Mutational analysis of a minibinder for a Minwuia pyrophosphokinase

The target was 2-amino-4-hydroxy-6-hydroxymethyldihydropteridine pyrophosphokinase from Minwuia.

Target sequence: MIIIGLGANLPHPEHGAPARTLEAALDELALRGVGHSARSRWFASPPWPASLSGQPWYVNGAAALETALGPDELLRTLHEVEWAFGRVRTERWAPRRIDLDLIAFHGVSARACGEHGIAALPHPRMSERAFVLLPLKDIAPDWRHPVSGRHIDEMIAAADRCGVEPLEARVEKHLASGAAGS

Starting binder sequence: MDFDELFRKLARLFPPSDIEFLLEALLFIDMLEAVRKNGGDDDSYDPGNITKKDVMEYANFMEKYAKKKGKDVEAFSKLLDKSMDEFFEDR

Structure prediction before any mutation:
Amino acid sequence: MIIIGLGANLPHPEHGAPARTLEAALDELALRGVGHSARSRWFASPPWPASLSGQPWYVNGAAALETALGPDELLRTLHEVEWAFGRVRTERWAPRRIDLDLIAFHGVSARACGEHGIAALPHPRMSERAFVLLPLKDIAPDWRHPVSGRHIDEMIAAADRCGVEPLEARVEKHLASGAAGS
Amino acid sequence: MDFDELFRKLARLFPPSDIEFLLEALLFIDMLEAVRKNGGDDDSYDPGNITKKDVMEYANFMEKYAKKKGKDVEAFSKLLDKSMDEFFEDR
Repeated sequence: MIIIGLGANLPHPEHGAPARTLEAALDELALRGVGHSARSRWFASPPWPASLSGQPWYVNGAAALETALGPDELLRTLHEVEWAFGRVRTERWAPRRIDLDLIAFHGVSARACGEHGIAALPHPRMSERAFVLLPLKDIAPDWRHPVSGRHIDEMIAAADRCGVEPLEARVEKHLASGAAGS
Repeated sequence: MDFDELFRKLARLFPPSDIEFLLEALLFIDMLEAVRKNGGDDDSYDPGNITKKDVMEYANFMEKYAKKKGKDVEAFSKLLDKSMDEFFEDR
């Protein structure tokens, strides 16, 4: 199973809010021969790492990809789509484009992809974060870490949730708040 | 500024089933909150910071979006303008 994480926290000038931008990125991957068989719900998460930089909340998700590409070519394609979605922004917004991260490649450690690749798969600290694990649970409910052998439920139970929740639940909270009236 | 109240005012301008707009409104609220947290410095070069310019550009996007969806753009623009005036006077 080939799995990517998706993330964004800024609007795109053509696509709008992060969830829509990430959906457009999946469409762009499909146009490049990288389809997907499953996509998670979108989740809202606090900026990570937390900082005084004043970033908005992120939208995160996961997708199970369908492609014949090897890990090096896939990583290159992911970077090309990330760049295409950022290149229309030549000012302050360009560095805050979408993130498309390779989480797993057929349950084994992927080799490093030159100077642009990742050192190991899955990335240890990302794969232990709620904003990765909760979307991953939606598409791979019995997933096991290929190195540690830990079941995803064990990993979620150990993770700090840090306010990560389904995006629609966040919308509902904002609609309902203040209605309690005290 | 009460961001939850602003969100509900924005939401009332659209049908409750218009999840696409509710996501745009939620992002707008998130951007305002981010600017408050970082002090809104327009001259700061930190690619992670949200600035007043970023908020203004996104407000323009939301107005275009409302117009494209056939919504009451006048009421929408008035709410956005009033909210941004109040917000940036409080810095």

Nothing was measured in the laboratory, and all structures and outcomes are computed predictions.

1. Phe7 to Thr with Asn49 to Thr, set against the starting design, put the variant at a predicted disadvantage. In the first helix, Phe7 had covered the target's His174 and Leu175, whereas the smaller threonine reached only His174, and binder Arg8 also lost Leu175. Loop residue 49 gave up a backbone hydrogen bond to target Arg96. Either loss could have mattered, and the starting design remained the current lead.

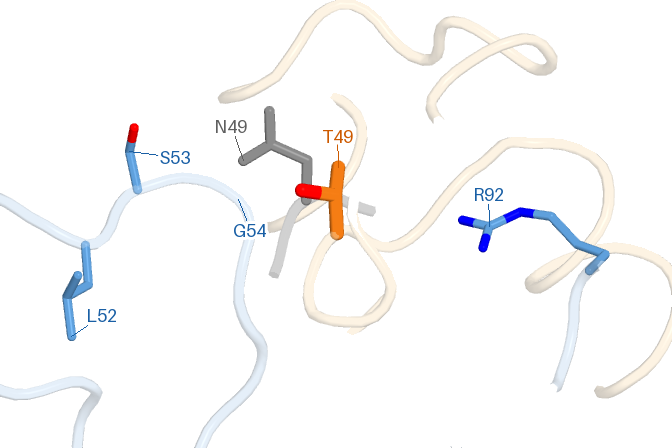
Asn49 to Thr near target Gly54 and Arg92, with the old side chain gray, the new one orange and target residues blue. Here and below, any dashes link polar atoms that lie close in one sampled model; the text goes by what most predictions agree on, which may be fewer bonds.

2. With Leu27 to Ser and Ser44 to Gly, predicted binding became much better, and both mutations were carried forward. Leu27, in the second helix, had rested against target Pro11, Ala17 and Pro18, while serine touched only Ala17. Loop residue 44 lost a marginal contact with target Arg92. These losses do not explain the gain, although a smaller residue at 27 may have let the helix settle more comfortably.

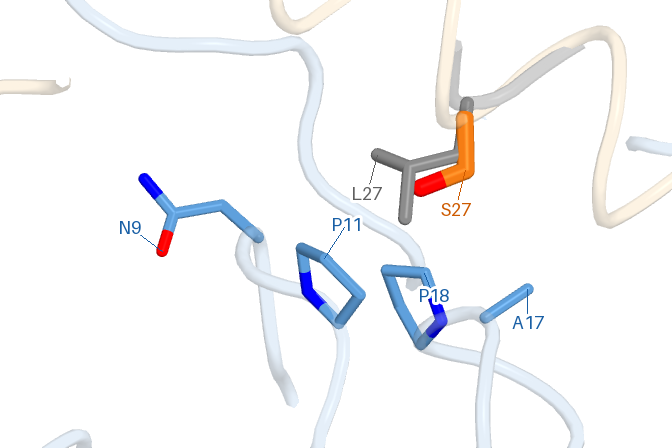
Leu27 to Ser beside target Pro11, Ala17 and Pro18.

3. Ile19 to Gln and Tyr58 to Gln were together predicted to stabilize binding, and this variant became the current lead. Neither residue at 19 made a lasting contact with the target. In the third helix, Gln58 lay against target Pro11 as tyrosine had, so that contact did not require a ring. The contacts offered no clear reason for the improvement.

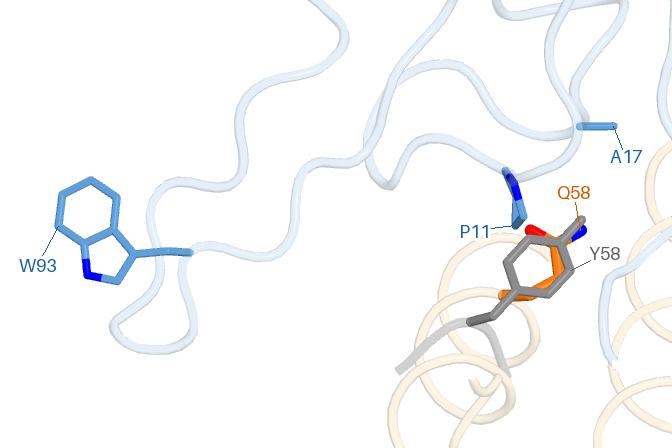
Tyr58 to Gln with target Pro11, Ala17 and Trp93.

4. The variant carrying Leu23 to Ala and Asp30 to Trp was predicted to bind far more loosely than the current lead and was discarded. Alanine no longer reached target Leu167. Tryptophan kept contact with target Trp57 and added Ala44, but forfeited the salt bridge to Arg170. Binder residues 22, 26 and 27 also lost contacts, suggesting that the bulky indole, the shortened side chain at 23, or both had disturbed the second helix.

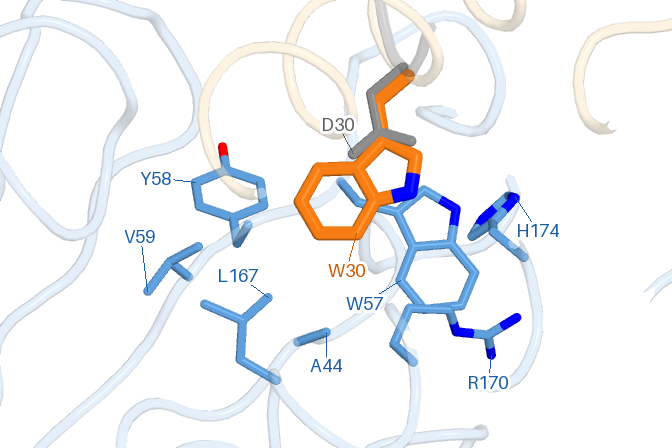
Asp30 to Trp among target Ala44, Trp57 and Arg170.

5. Grafting Asp4 to Asn, Leu22 to Trp and Phe61 to Gln onto the current lead greatly loosened its predicted grip, so none was kept. Asn4 preserved the hydrogen bonds to target His174 and Ser177. However, Trp22 retained only Val171 of leucine's two partners, Val171 and Leu175, and Gln61 touched only Gly16 where the phenyl ring had spanned target Glu14, His15 and Gly16. Packing thus thinned at two separate sites, either of which might account for the decline.

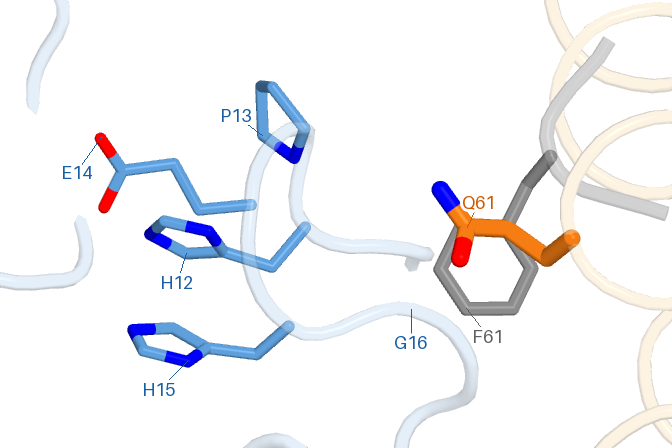
Phe61 to Gln alongside the target loop from His12 to Gly16.

6. In a comparison of Asp4 to Glu plus Leu23 to Phe with the current lead, the predicted advantage stayed with the lead. The longer Glu4 still hydrogen-bonded to target Ser177, but no longer to His174. Phe23 extended its packing from target Leu167 to Glu168 and Val171, while neighboring binder Leu22 lost Leu175. The ring may have gained its contacts at the expense of the surrounding fit.

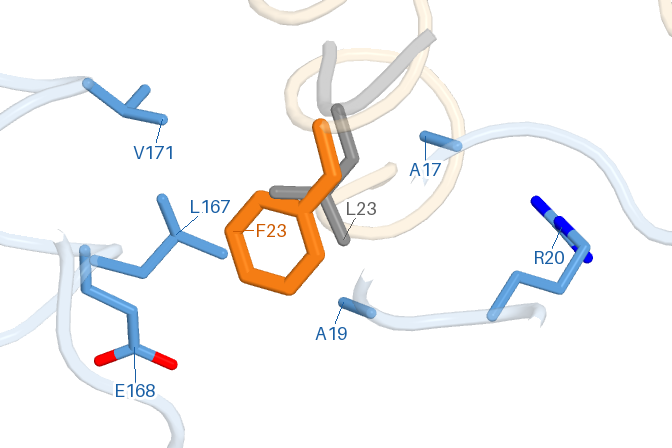
Leu23 to Phe near target Leu167, Glu168 and Val171.

7. When Ala34 to Met was paired with Glu57 to Asn, predicted binding became much worse, and the lead was unchanged. Methionine met the same target residues as alanine, Gln55 and Pro56, so its bulk brought no new partner. The shorter, neutral Asn57 lost the salt bridge to target Arg96 and made no stable contact in its place. Crowding at 34 and loss of charge at 57 were both plausible causes.

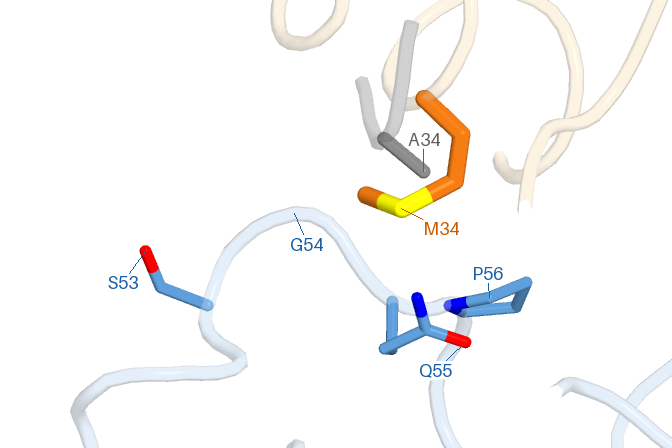
Ala34 to Met against target Gln55 and Pro56.

8. Arg8 to Leu combined with Asn38 to Leu was predicted to destabilize binding and was not retained. Arginine had lain along target Leu175 and hydrogen-bonded to the backbone of Ser177. Leucine, whose side chain cannot donate such a bond, contacted Gly178 and Ala179 instead, and binder Asp4 lost its own bond to Ser177. Leu38 touched target Gly54 as asparagine had, so the clearer loss was the polar attachment of the first helix.

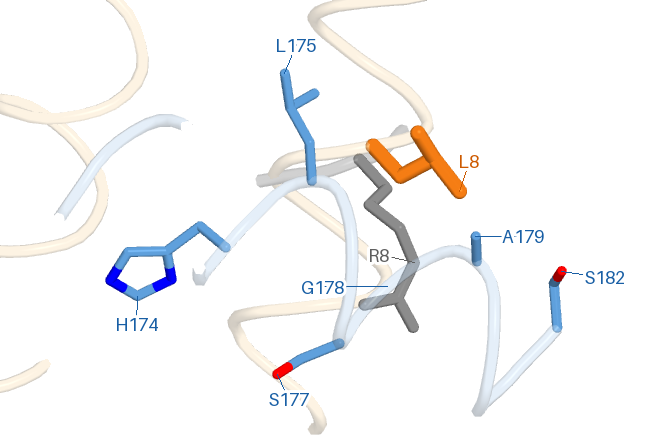
Arg8 to Leu near target Leu175, Ser177, Gly178 and Ala179.

9. A variant with Asn38 to Gln, Gln58 to Asn and Phe61 to Trp was modelled as probably looser than the current lead and was set aside. Gln38 added a hydrogen bond to the backbone of target Gly54, and Asn58 kept Pro11. The larger ring at 61 retained target His15 and Gly16 but exchanged Glu14 for Arg20. That shift may have been unfavorable, although the contacts alone did not settle the cause.

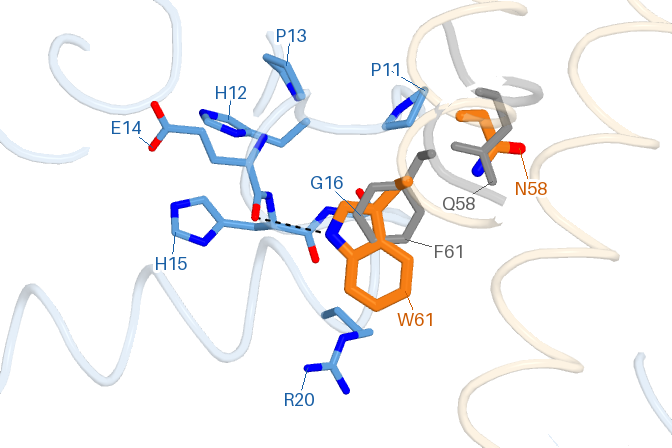
Phe61 to Trp and Gln58 to Asn with target Pro11, Glu14, His15, Gly16 and Arg20.

10. Introducing Leu23 to Glu, Asn49 to Leu and Ile50 to Pro improved the predicted grip, and all three passed into the current lead. Glu23 kept the contact with target Leu167 and formed a salt bridge to Arg20, while binder Glu20 lost its bridge to that arginine. Leu49 packed against target Gly54 and Gln55, where asparagine had only grazed Gln55, and Pro50 added Leu10 to the existing Pro56 contact. Nearby, binder Asp46 and the Gly48 backbone gained hydrogen bonds to target Gln55 and Asn9, respectively. Proline may have stiffened the loop in a favorable shape, but no single mutation could be credited.

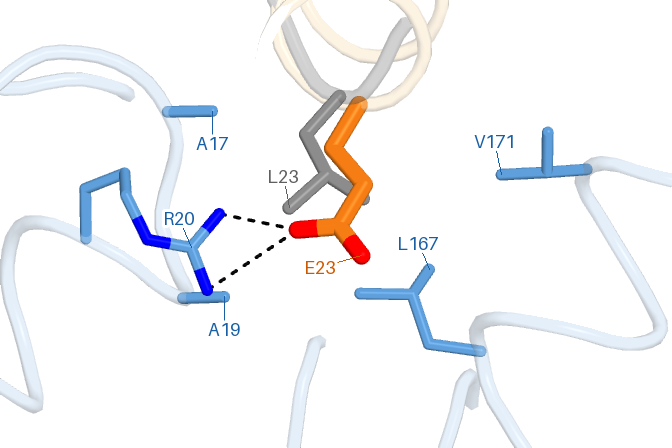
Leu23 to Glu with target Arg20 and Leu167.

11. Pro16 to Lys with Phe61 to Tyr produced a predicted tie with the current lead, which was retained. Loop residue 16 had no persistent target contact in either form. Tyrosine covered target Glu14, His15 and Gly16 as phenylalanine had and added a hydrogen bond to the His15 backbone. The six-membered ring appeared sufficient, with no evident benefit from the extra bond.

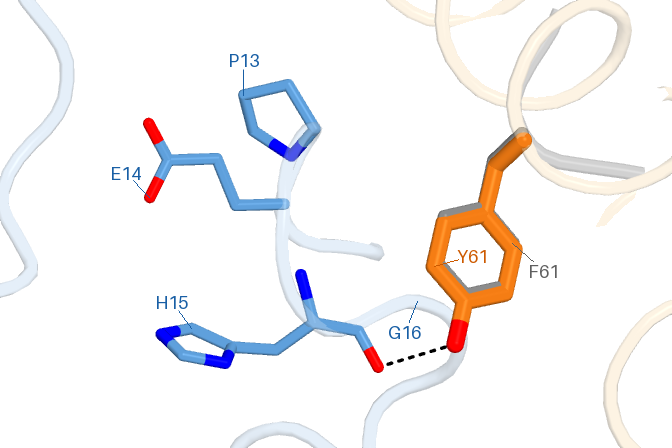
Phe61 to Tyr along target Pro13 to Gly16.

12. For Pro16 to Lys together with Glu57 to Asp, predicted binding stayed about where it was, and neither was adopted. Lys16 merely brushed target Leu175. In this lead, Glu57 rested on target Pro13 rather than pairing with Arg96, and the shorter aspartate preserved both that contact and the negative charge.

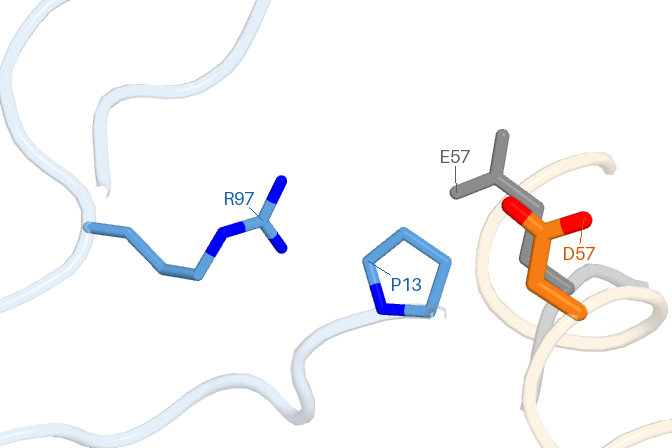
Glu57 to Asp near target Pro13 and Arg97.

13. Ser27 to Ala and Asp30 to Gln were jointly predicted to be neutral for binding, leaving the lead in place. Alanine touched target Ala17 as serine had, suggesting that the hydroxyl was dispensable. Gln30 gave up the salt bridge to target Arg170 and the packing against Pro56, making only faint contacts with these and Trp57. The bridge therefore seemed inessential, at least alongside Ala27.

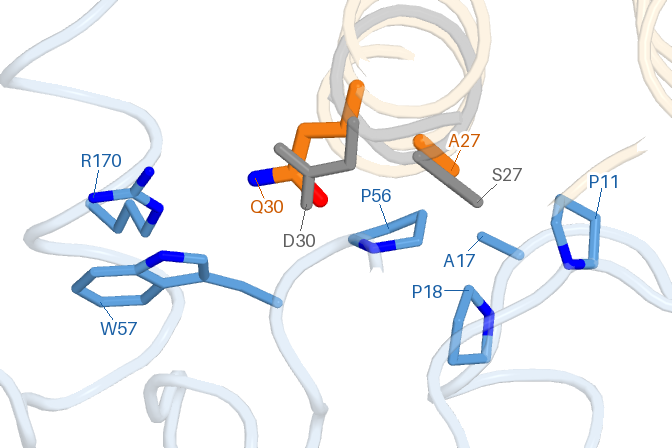
Asp30 to Gln and Ser27 to Ala with target Ala17, Pro56, Trp57 and Arg170.

14. The pairing of Asp30 to Tyr and Pro50 to Lys was predicted to bind far less tightly than the current lead and was rejected. Tyrosine replaced the salt bridge with hydrogen bonds to target Arg170 and His174 and packed against Trp57 and Arg170. Lys50 lost proline's contacts with target Leu10 and Pro56, and the loop's hydrogen bonds to Asn9 and Gln55 disappeared. Release of the loop was a plausible cause, though bulk at 30 may also have contributed.

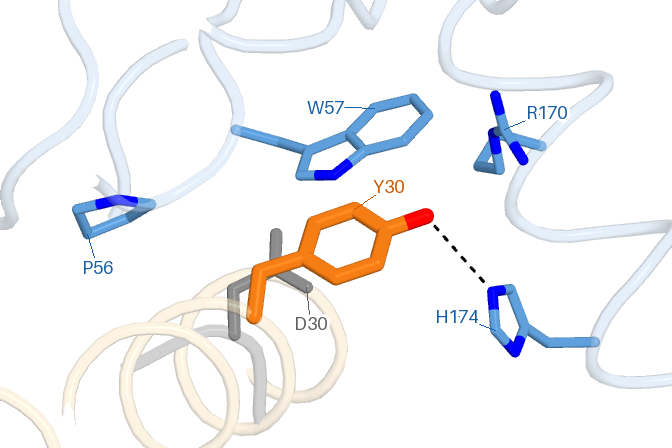
Asp30 to Tyr among target Pro56, Trp57, Arg170 and His174.

15. Placing Glu23 to Met and Asp30 to Phe on the current lead severely weakened its predicted grip, and both were discarded. The variant could not be positioned reliably on the target, so its contacts were unknown. The mutations removed the acids that had paired with target Arg20 and Arg170. Since glutamine had been tolerated at 30, the ring there or the change at 23 was a likelier cause than loss of the Arg170 bridge alone.

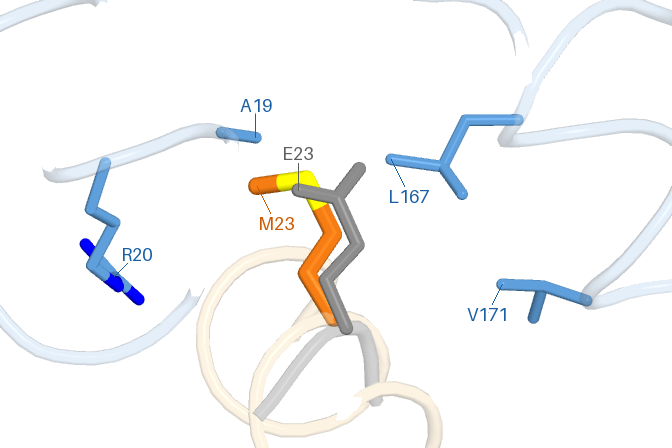
Glu23 to Met with target Arg20, Leu167 and Val171.

The best design overall was variant 10, which had a confidently modelled interface and was predicted to bind far better than the start. It carried Ile19 to Gln, Leu23 to Glu, Leu27 to Ser, Ser44 to Gly, Asn49 to Leu, Ile50 to Pro and Tyr58 to Gln.

Final binder sequence: MDFDELFRKLARLFPPSDQEFLEEALSFIDMLEAVRKNGGDDDGYDPGLPTKKDVMEQANFMEKYAKKKGKDVEAFSKLLDKSMDEFFEDR

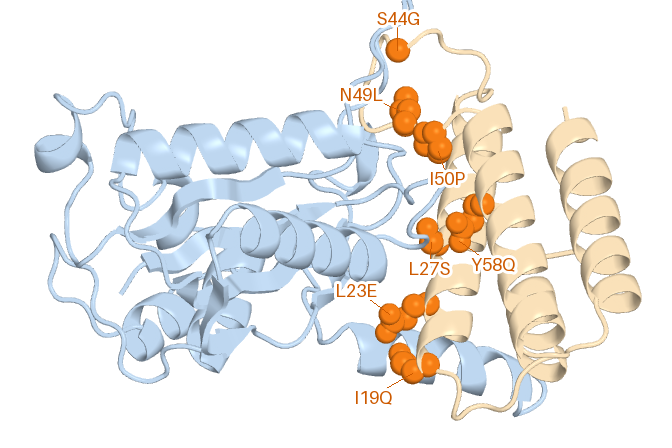
The final complex, with the target pale blue, the binder pale orange and side chains that differ from the start as orange spheres.

Although mutations were always tested in groups, the predictions favored a consistent set of features. Binder Phe7, Leu22 and Leu26 supplied hydrophobic cover for the target's Val171, His174 and Leu175. Along the second helix, the favored residues were glutamate at 23, facing target Arg20 and Leu167, a small serine or alanine at 27, facing Ala17, and aspartate or glutamine at 30, near Arg170. The binder loop fared best with Leu49 and Pro50 against target Leu10 and Gly54 to Pro56. In the third helix, the predictions favored an acid at 57, glutamine at 58 beside target Pro11, and phenylalanine or tyrosine at 61 over Glu14 to Gly16.

The predictions argued most consistently against an aromatic residue at binder position 30, as all three such variants fared far worse. More tentatively, they disfavored extra bulk at 22, 23 and 34, glutamine or tryptophan at 61, lysine at 50, and giving up Phe7 or Arg8. Additional contacts alone did not ensure better predicted binding, and the largest gain came with two smaller residues.